A phenylalanine sits in a loop of the hydrogenase maturation factor HypA from Bacteroidota, offering a binder an aromatic ring to build around. The site on this target also includes charged loop residues and a nonpolar patch where a helix meets a strand.

The target's sequence is: MHELSIALGIVKIAEDETAKAKAEKVTKIELEIGVLAGIEIDSLNFVWSSAVENTVLENAEKEILIIDGIGKCIDCDTEFAMENIYDCCPNCGSNFKGILKGKELKVKTLEVI

The starting design, a minibinder of 92 residues, is: GSRIVARYLVLLINLNRDEILEEEIFSRDEDARRTARRYYKEVSARYRGKNPKGEPLRVAGREYKPQDIDLHIRLDNGYAVAVIREFVLELQ

Modelled complex:
């Protein structure tokens, strides 16, 4: 998924929520993004100003809350920290794990006026 | 309201024939991963295979970017199993 497309989706969410609150602008947006979500934060930051120009988010403070990765091995039930989606179980080497945390892509809060 | 949600595409692939053998879509990561494990077991591979980290997956005229690939296990016998994640904007 392209980071610009993600930013534009966030803009749409912010516009919809701002309209529902009968507000005109967003002053702060908090995003939760997991380390395993496949989103390059530097790339998202690079496209952000262009994506939000002339939108309710144009002058909003942006905060990104990074959520660490935690997996649970399906084969041996070991829970382990994950930095990459491809990390294997450190106990048994299995590639098959459930992801308990780290796949988030979410607008956590919007502050509006 | 609108929200961003994930969809998970699970593939069983014959790389030697450039062919998708099985394909299923799930809304939950756990279901996708269990199905991927089932596909893996169906091809009778005991070798864990190489995880082609950082490489796109190309099969049957499709291309999936590395950042969208949650799992890609390539086996010496020419089969592969993949889980592809797509973020989708759901509108109200």

Every structure here is predicted, and every verdict on binding is inferred from those models, with nothing measured. Mutations are always in the binder, and each variant is built on, and compared with, the best design so far.

## Positions 33 and 87

What happens with Arg33→Tyr/Phe87→Gln, in the binder's helix and sixth strand? The pair is expected to enhance affinity greatly. Arg33 lies near the target's Lys97 and Lys103, positive beside positive, whereas Tyr33 rests against target Phe96 and Lys97. Gln87 keeps its predecessor's contact with target Leu105, reaches Ile6 and hydrogen-bonds to the Ala37 backbone. Relief of repulsion plausibly helps, though the mutations cannot be separated. Both are carried forward in the new best design so far.

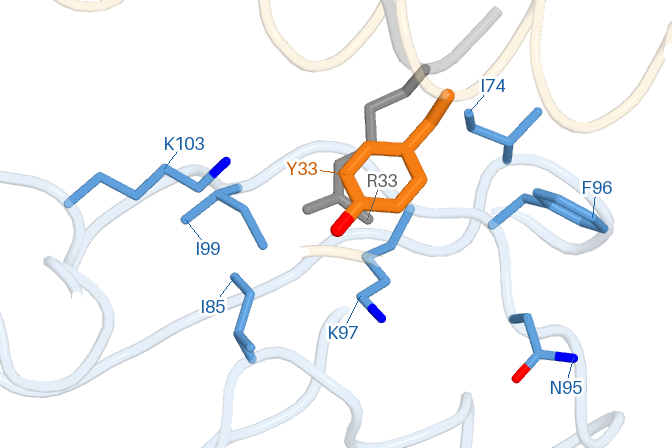
Arg33→Tyr, with the old side chain in gray, the new one in orange, and target residues including Phe96, Lys97 and Lys103 in blue. Each close-up shows one of several predicted models, with close polar atoms joined by dashes; only those that persist from model to model count as bonds in the text.

## Positions 36 and 85

How does the same helix and strand take Ala36→Ile/Arg85→Tyr? This variant is expected to reduce affinity sharply. Isoleucine touches target Phe96, as alanine already does. Arg85 hydrogen-bonds to the backbone of target Leu36 and Ala37, but tyrosine turns to Lys103 instead. Releasing that loop may be the cost, as may crowding at binder position 36.

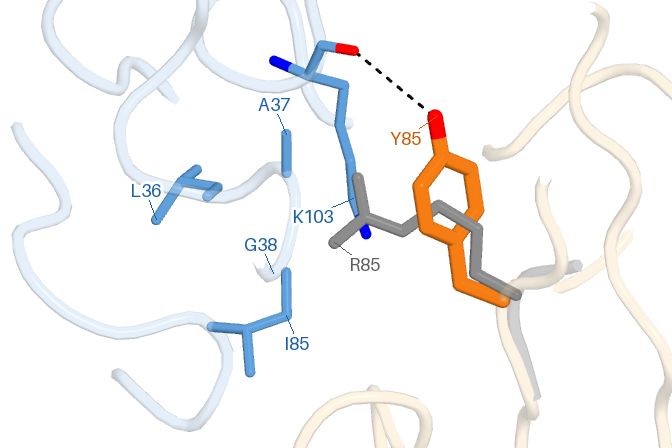
Arg85→Tyr beside target Leu36, Ala37 and Lys103.

## Positions 37 and 85

What if both arginines change, in Arg37→Glu/Arg85→Ile? A large reduction in affinity is expected, and no reliable bound arrangement emerges. Arg37, on the binder's helix, normally lies against target Phe96 and forms a salt bridge with Asp75. Glutamate would presumably repel that aspartate, while an isoleucine side chain cannot supply the hydrogen bonds of Arg85.

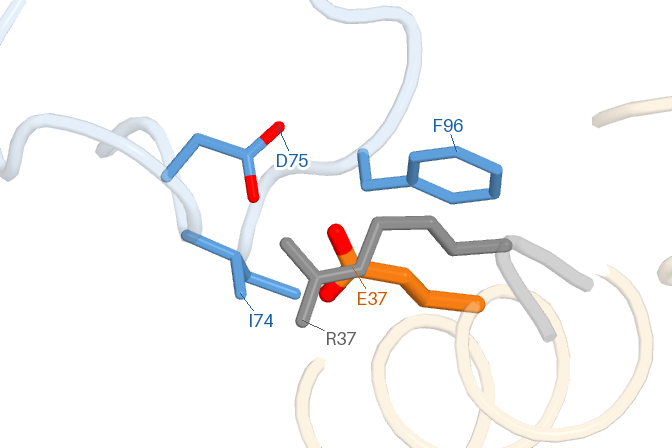
Arg37→Glu with target Ile74, Asp75 and Phe96.

## Positions 1 and 53

And what of Gly1→Lys/Lys53→Leu, both in loops? Expected affinity is essentially unchanged, so neither is kept. The binder's first residue only grazes the target helix in either form. Leucine meets target Tyr86 just as lysine does, suggesting that this contact needs no charge.

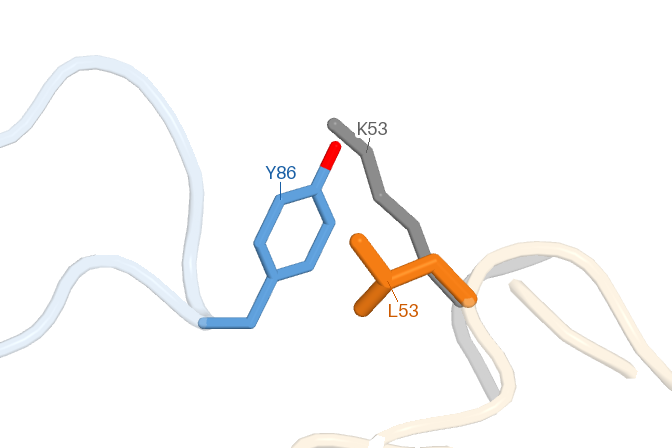
Lys53→Leu next to target Tyr86.

## Positions 37 and 70

Where does Arg37→Leu/Asp70→Glu, in the helix and fifth strand, lead? It is expected to reduce affinity substantially. Leu37 still touches target Phe96 but cannot pair with Asp75. Glu70 stays against target Ile85 and adds a salt bridge to Lys103. A new ion pair in one place apparently need not repay the loss of another.

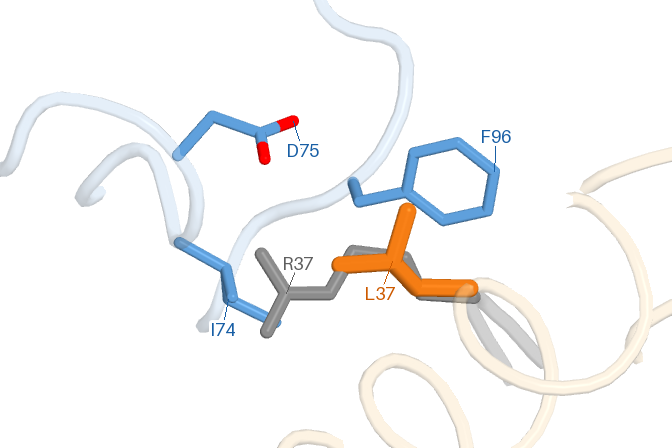
Arg37→Leu among target Ile74, Asp75 and Phe96.

## Positions 4 and 33

What do the smaller side chains of Ile4→Val/Tyr33→Ala bring? They are expected to reduce affinity greatly. From the binder's first strand, Ile4 reaches target Gly9, Ile13 and Leu105, while valine reaches only Leu105. Ala33 scarcely meets target Phe96 and Lys97. Packing thins in separate regions, and either loss could matter.

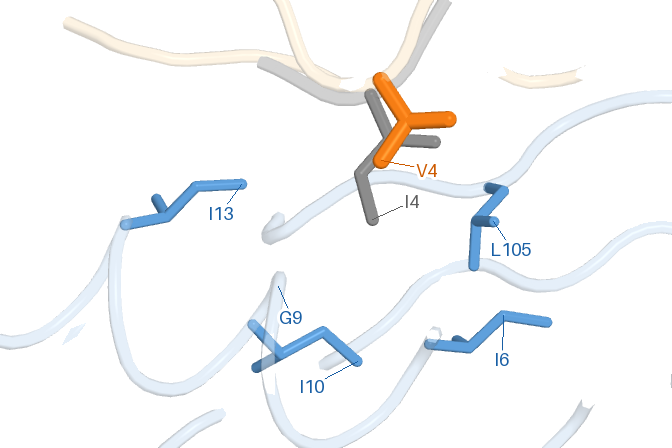
Ile4→Val with target Gly9, Ile13 and Leu105.

## Positions 30 and 37

How does the helix fare with Glu30→Ile/Arg37→Val? Expected affinity is much reduced, and the binder cannot be placed with confidence. Glu30 hardly engages the target to begin with, so suspicion falls on removing the bridge from Arg37 to target Asp75. Both replacements also branch near the backbone, which helices generally disfavor.

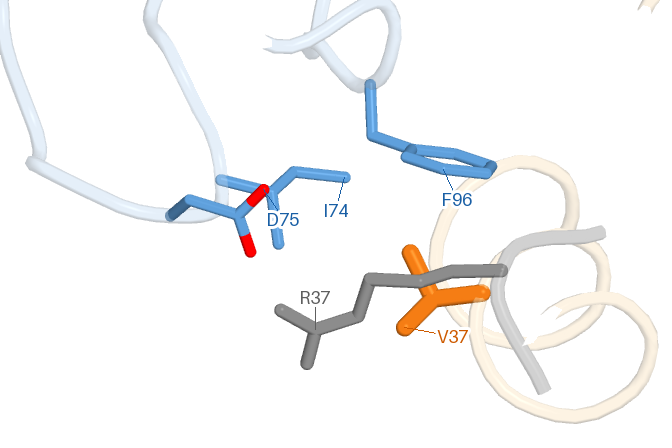
Arg37→Val alongside target Ile74, Asp75 and Phe96.

## Positions 4 and 30

What comes of adding rings through Ile4→Tyr/Glu30→Tyr? Affinity is expected to stay about level, and neither mutation is retained. Tyr4 keeps isoleucine's partners and hydrogen-bonds to the backbone of target Ser5 and Ile6, while Tyr30 settles against target Ile74. Binder Arg85, however, loses its bond to target Ala37. Perhaps the gains are also offset by the cost of taking a hydroxyl out of water.

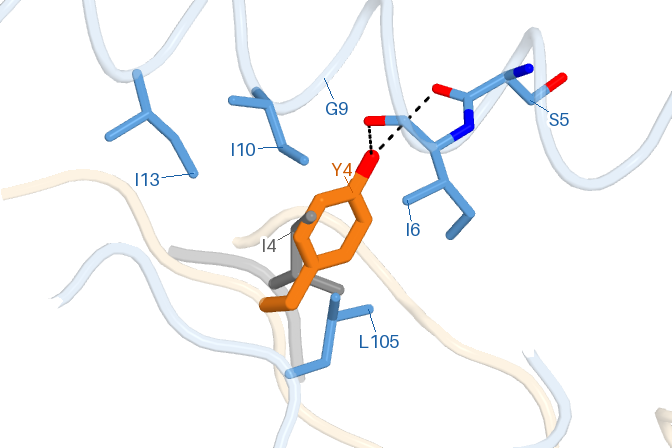
Ile4→Tyr near target Ser5, Ile6, Gly9, Ile13 and Leu105.

## Positions 33 and 67

Which way does Tyr33→Asn/Gln67→Glu move the design? It is expected to reduce affinity. Asn33 hydrogen-bonds to the backbone of target Lys97 but gives up Phe96, and Glu67, in a binder loop, largely withdraws from target His2. The new polar contact seems insufficient to replace the lost packing.

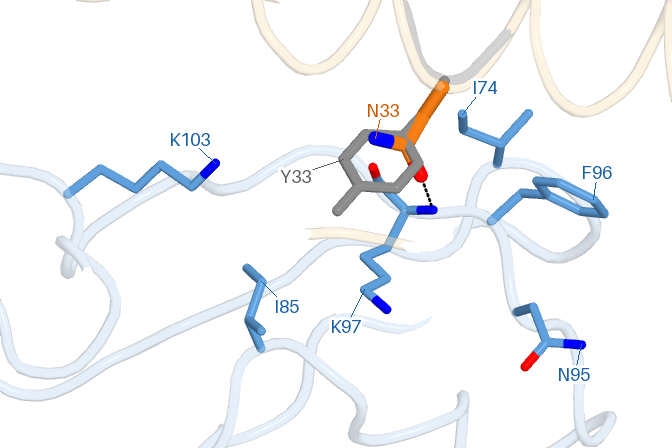
Tyr33→Asn beside target Phe96 and Lys97.

## Positions 1 and 73

What should we make of Gly1→Trp/Ile73→Thr, at the chain's start and in the fifth strand? A steep reduction in affinity is expected. Tryptophan finds target Glu17, Val107 and Leu110, beyond glycine's reach. Yet Ile73 lies against target Asn95 and Phe96, and the smaller, more polar threonine merely brushes Asn95. Uncovering Phe96 may outweigh the gain at the terminus.

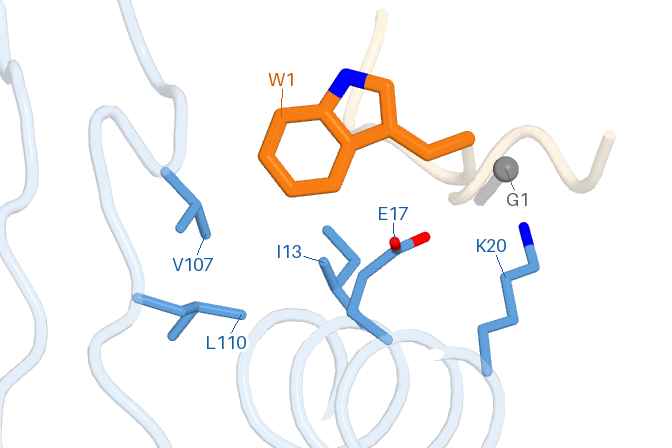
Gly1→Trp with target Glu17, Val107 and Leu110.

## Positions 2 and 37

What if one arginine arrives as another leaves, in Ser2→Arg/Arg37→Leu? This is expected to reduce affinity severely, with no dependable model of the complex. The mutations remove the serine that bonds to target Asp16 and the arginine that pairs with Asp75. Since the earlier Leu37 variant can still be placed, the accompanying mutation probably matters too.

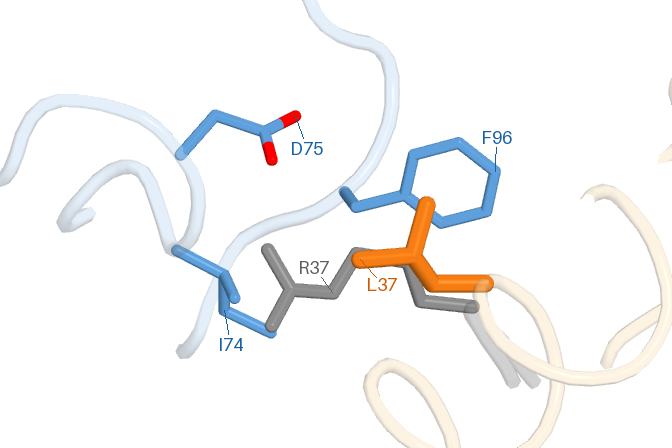
Arg37→Leu shown with target Ile74, Asp75 and Phe96.

## Polar residues at 37 and 85

How do the polar replacements Arg37→His/Arg85→Gln compare? They are expected to reduce affinity. His37 keeps target Phe96 and holds Asp75 by a hydrogen bond in place of a salt bridge. Gln85 leaves target Leu36 and Ala37 for Lys103, which loses its bridge to binder Asp29. Hydrogen bonding may replace only part of what arginine's length and charge provide.

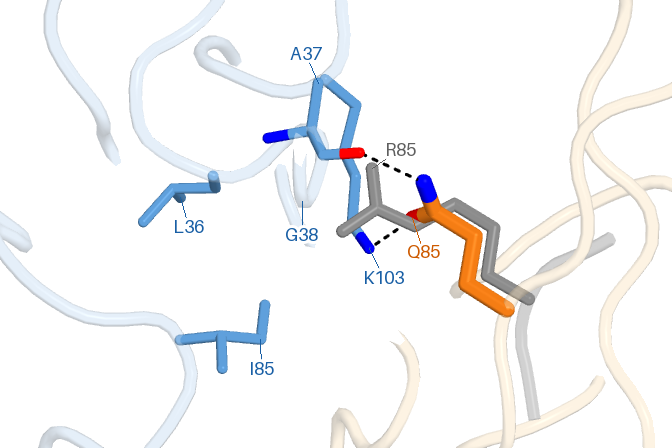
Arg85→Gln near target Leu36, Ala37 and Lys103.

## Aromatic residues at 37 and 85

And with tyrosines there, as Arg37→Tyr/Arg85→Tyr? Here the expected reduction in affinity is large. Tyr37 touches target Phe96 and hydrogen-bonds to Asp75, but carries no charge. Tyr85 again trades the target's Leu36 and Ala37 for the Lys103 backbone, and binder Asp29 loses its salt bridge. Making hydrogen bonds at both positions is evidently not enough.

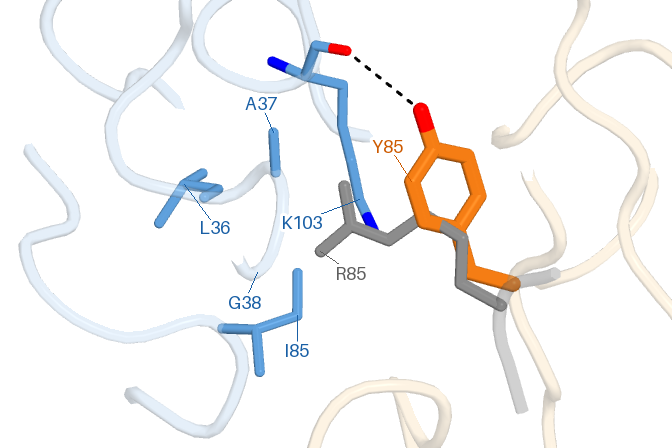
Arg85→Tyr among target Leu36, Ala37, Gly38 and Lys103.

## Positions 33 and 53

What follows from Tyr33→Leu/Lys53→Ala? Reduced affinity is expected. Ala53 still meets target Tyr86, but Leu33 only skims Phe96 and Lys97, and binder Asp29 lets go of target Ile99. This suggests that position 33 benefits from tyrosine's reach and flat ring, beyond simple hydrophobicity.

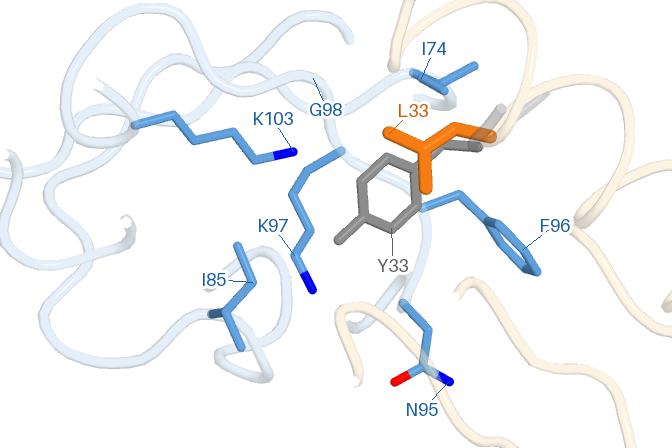
Tyr33→Leu with target Ile74, Phe96, Lys97 and Gly98.

## Positions 30 and 34

What does Glu30→Gly/Arg34→Phe do on neighboring helical turns? It is expected to reduce affinity. Position 30 remains marginal to the interface, while Phe34 makes less contact with target Ile74 than arginine does. Glycine may also loosen the helix, although the contacts alone do not settle the cause.

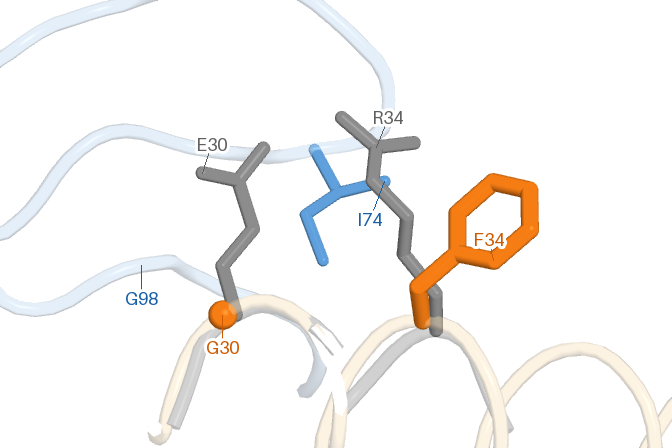
Glu30→Gly/Arg34→Phe beside target Ile74 and Gly98.

## Positions 29 and 68

What about reversing charges in the helix and a loop, with Asp29→Arg/Asp68→Arg? The pair is expected to reduce affinity drastically, leaving the binding geometry uncertain. Asp29 ordinarily bonds to the backbone of target Ile99 and pairs with Lys103, which arginine would likely repel. Asp68 has only a glancing contact with target His2, making position 29 the likelier cause.

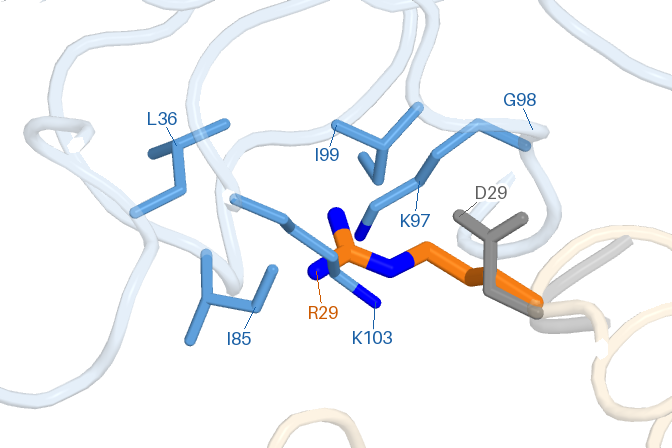
Asp29→Arg, laid onto the earlier design's pose, with target Lys97, Ile99 and Lys103.

## Positions 70 and 85

How do the strands respond to Asp70→Ile/Arg85→Ser? The expectation is reduced affinity. Ile70 rests on target Ile85 much as aspartate does, but Ser85 finds no lasting partner, presumably being too short. Binder Gln87 also loses its bond to target Ala37, further loosening the hold on that loop.

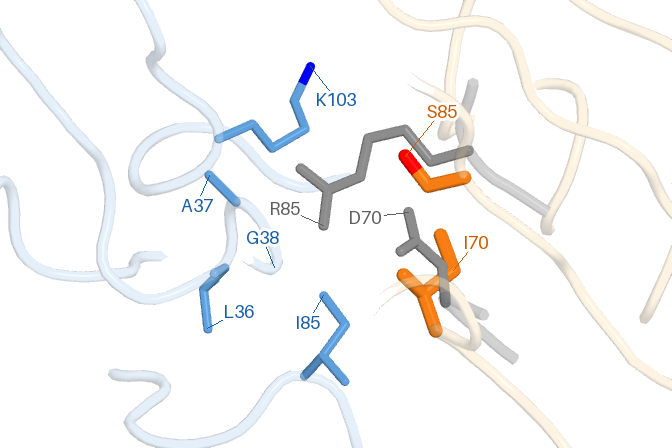
Asp70→Ile/Arg85→Ser with target Leu36, Ala37, Ile85 and Lys103.

## Positions 4 and 69

What is the effect of Ile4→Gln/Ile69→Pro? It is expected to reduce affinity by a wide margin. Gln4 retains target Leu105 but loses Gly9 and Ile13, and Pro69, in a loop, gives up a faint contact with target Ile85. The whole binder shifts, with Ser2 parting from target Asp16. An amide may suit the nonpolar patch poorly, and proline may reshape the loop.

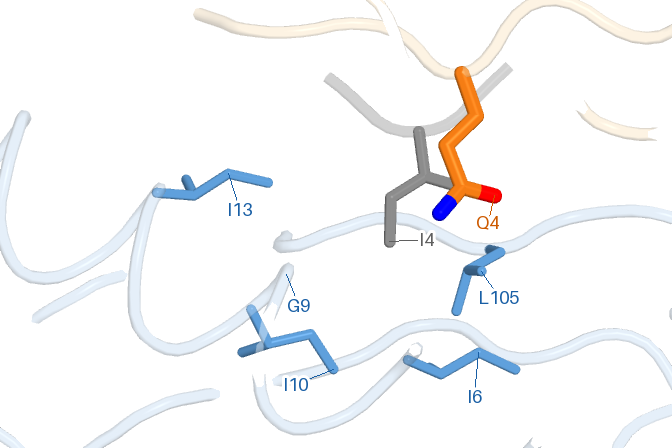
Ile4→Gln near target Gly9, Ile13 and Leu105.

## Positions 4 and 40

Where does Ile4→Phe/Tyr40→Trp, in the first strand and the helix, leave us? It is expected to enhance affinity, and both mutations are kept. Phe4 adds target Ile6 and Ile10 to isoleucine's partners, while Trp40 takes over tyrosine's contact with target Phe96. Binder Tyr8 gains a hydrogen bond to target Lys103, although Arg85 and Gln87 lose theirs to target Ala37. A ring without a hydroxyl may fit the space over target Gly9 especially well, but the broader Trp40 could also be responsible.

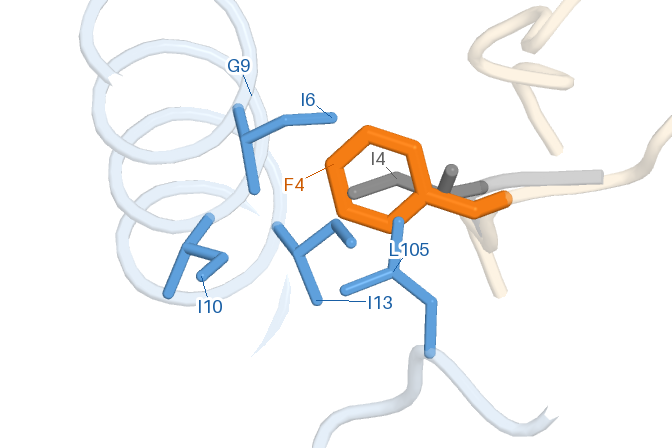
Ile4→Phe among target Ile6, Gly9, Ile10, Ile13 and Leu105.

## What HypA asks of a binder

The best design overall carries Ile4→Phe/Arg33→Tyr/Tyr40→Trp/Phe87→Gln. Together these mutations are expected to enhance affinity greatly over the start, and the interface is predicted with confidence.

Its sequence is: GSRFVARYLVLLINLNRDEILEEEIFSRDEDAYRTARRYWKEVSARYRGKNPKGEPLRVAGREYKPQDIDLHIRLDNGYAVAVIREQVLELQ

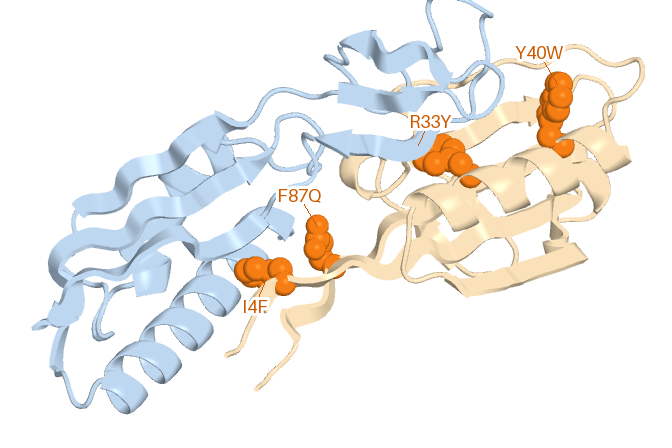
The final complex, with the target in pale blue, the binder in pale orange and the side chains that differ from the start as orange spheres.

So what do the predictions favor? They favor surrounding target Phe96 with the binder's aromatic Tyr33 and Trp40, small Ala36, and aliphatic Leu71 and Ile73. They also favor a large nonpolar residue at binder position 4, spanning the target's helix and Leu105, with binder Leu89 and Leu91 lying along that helix.

Around this packing, the models prefer binder Arg37 opposite target Asp75, binder Asp29 opposite target Lys103, and binder Arg85 reaching the target backbone at Leu36. Every variant that replaces one of these has lower predicted affinity, though each carries a second mutation. Binder position 53 appears more permissive.

The predictions weigh against shrinking positions 4, 33 or 73, putting positive charge beside the target's Lys97 and Lys103, and giving up central packing or an established salt bridge for new contacts elsewhere.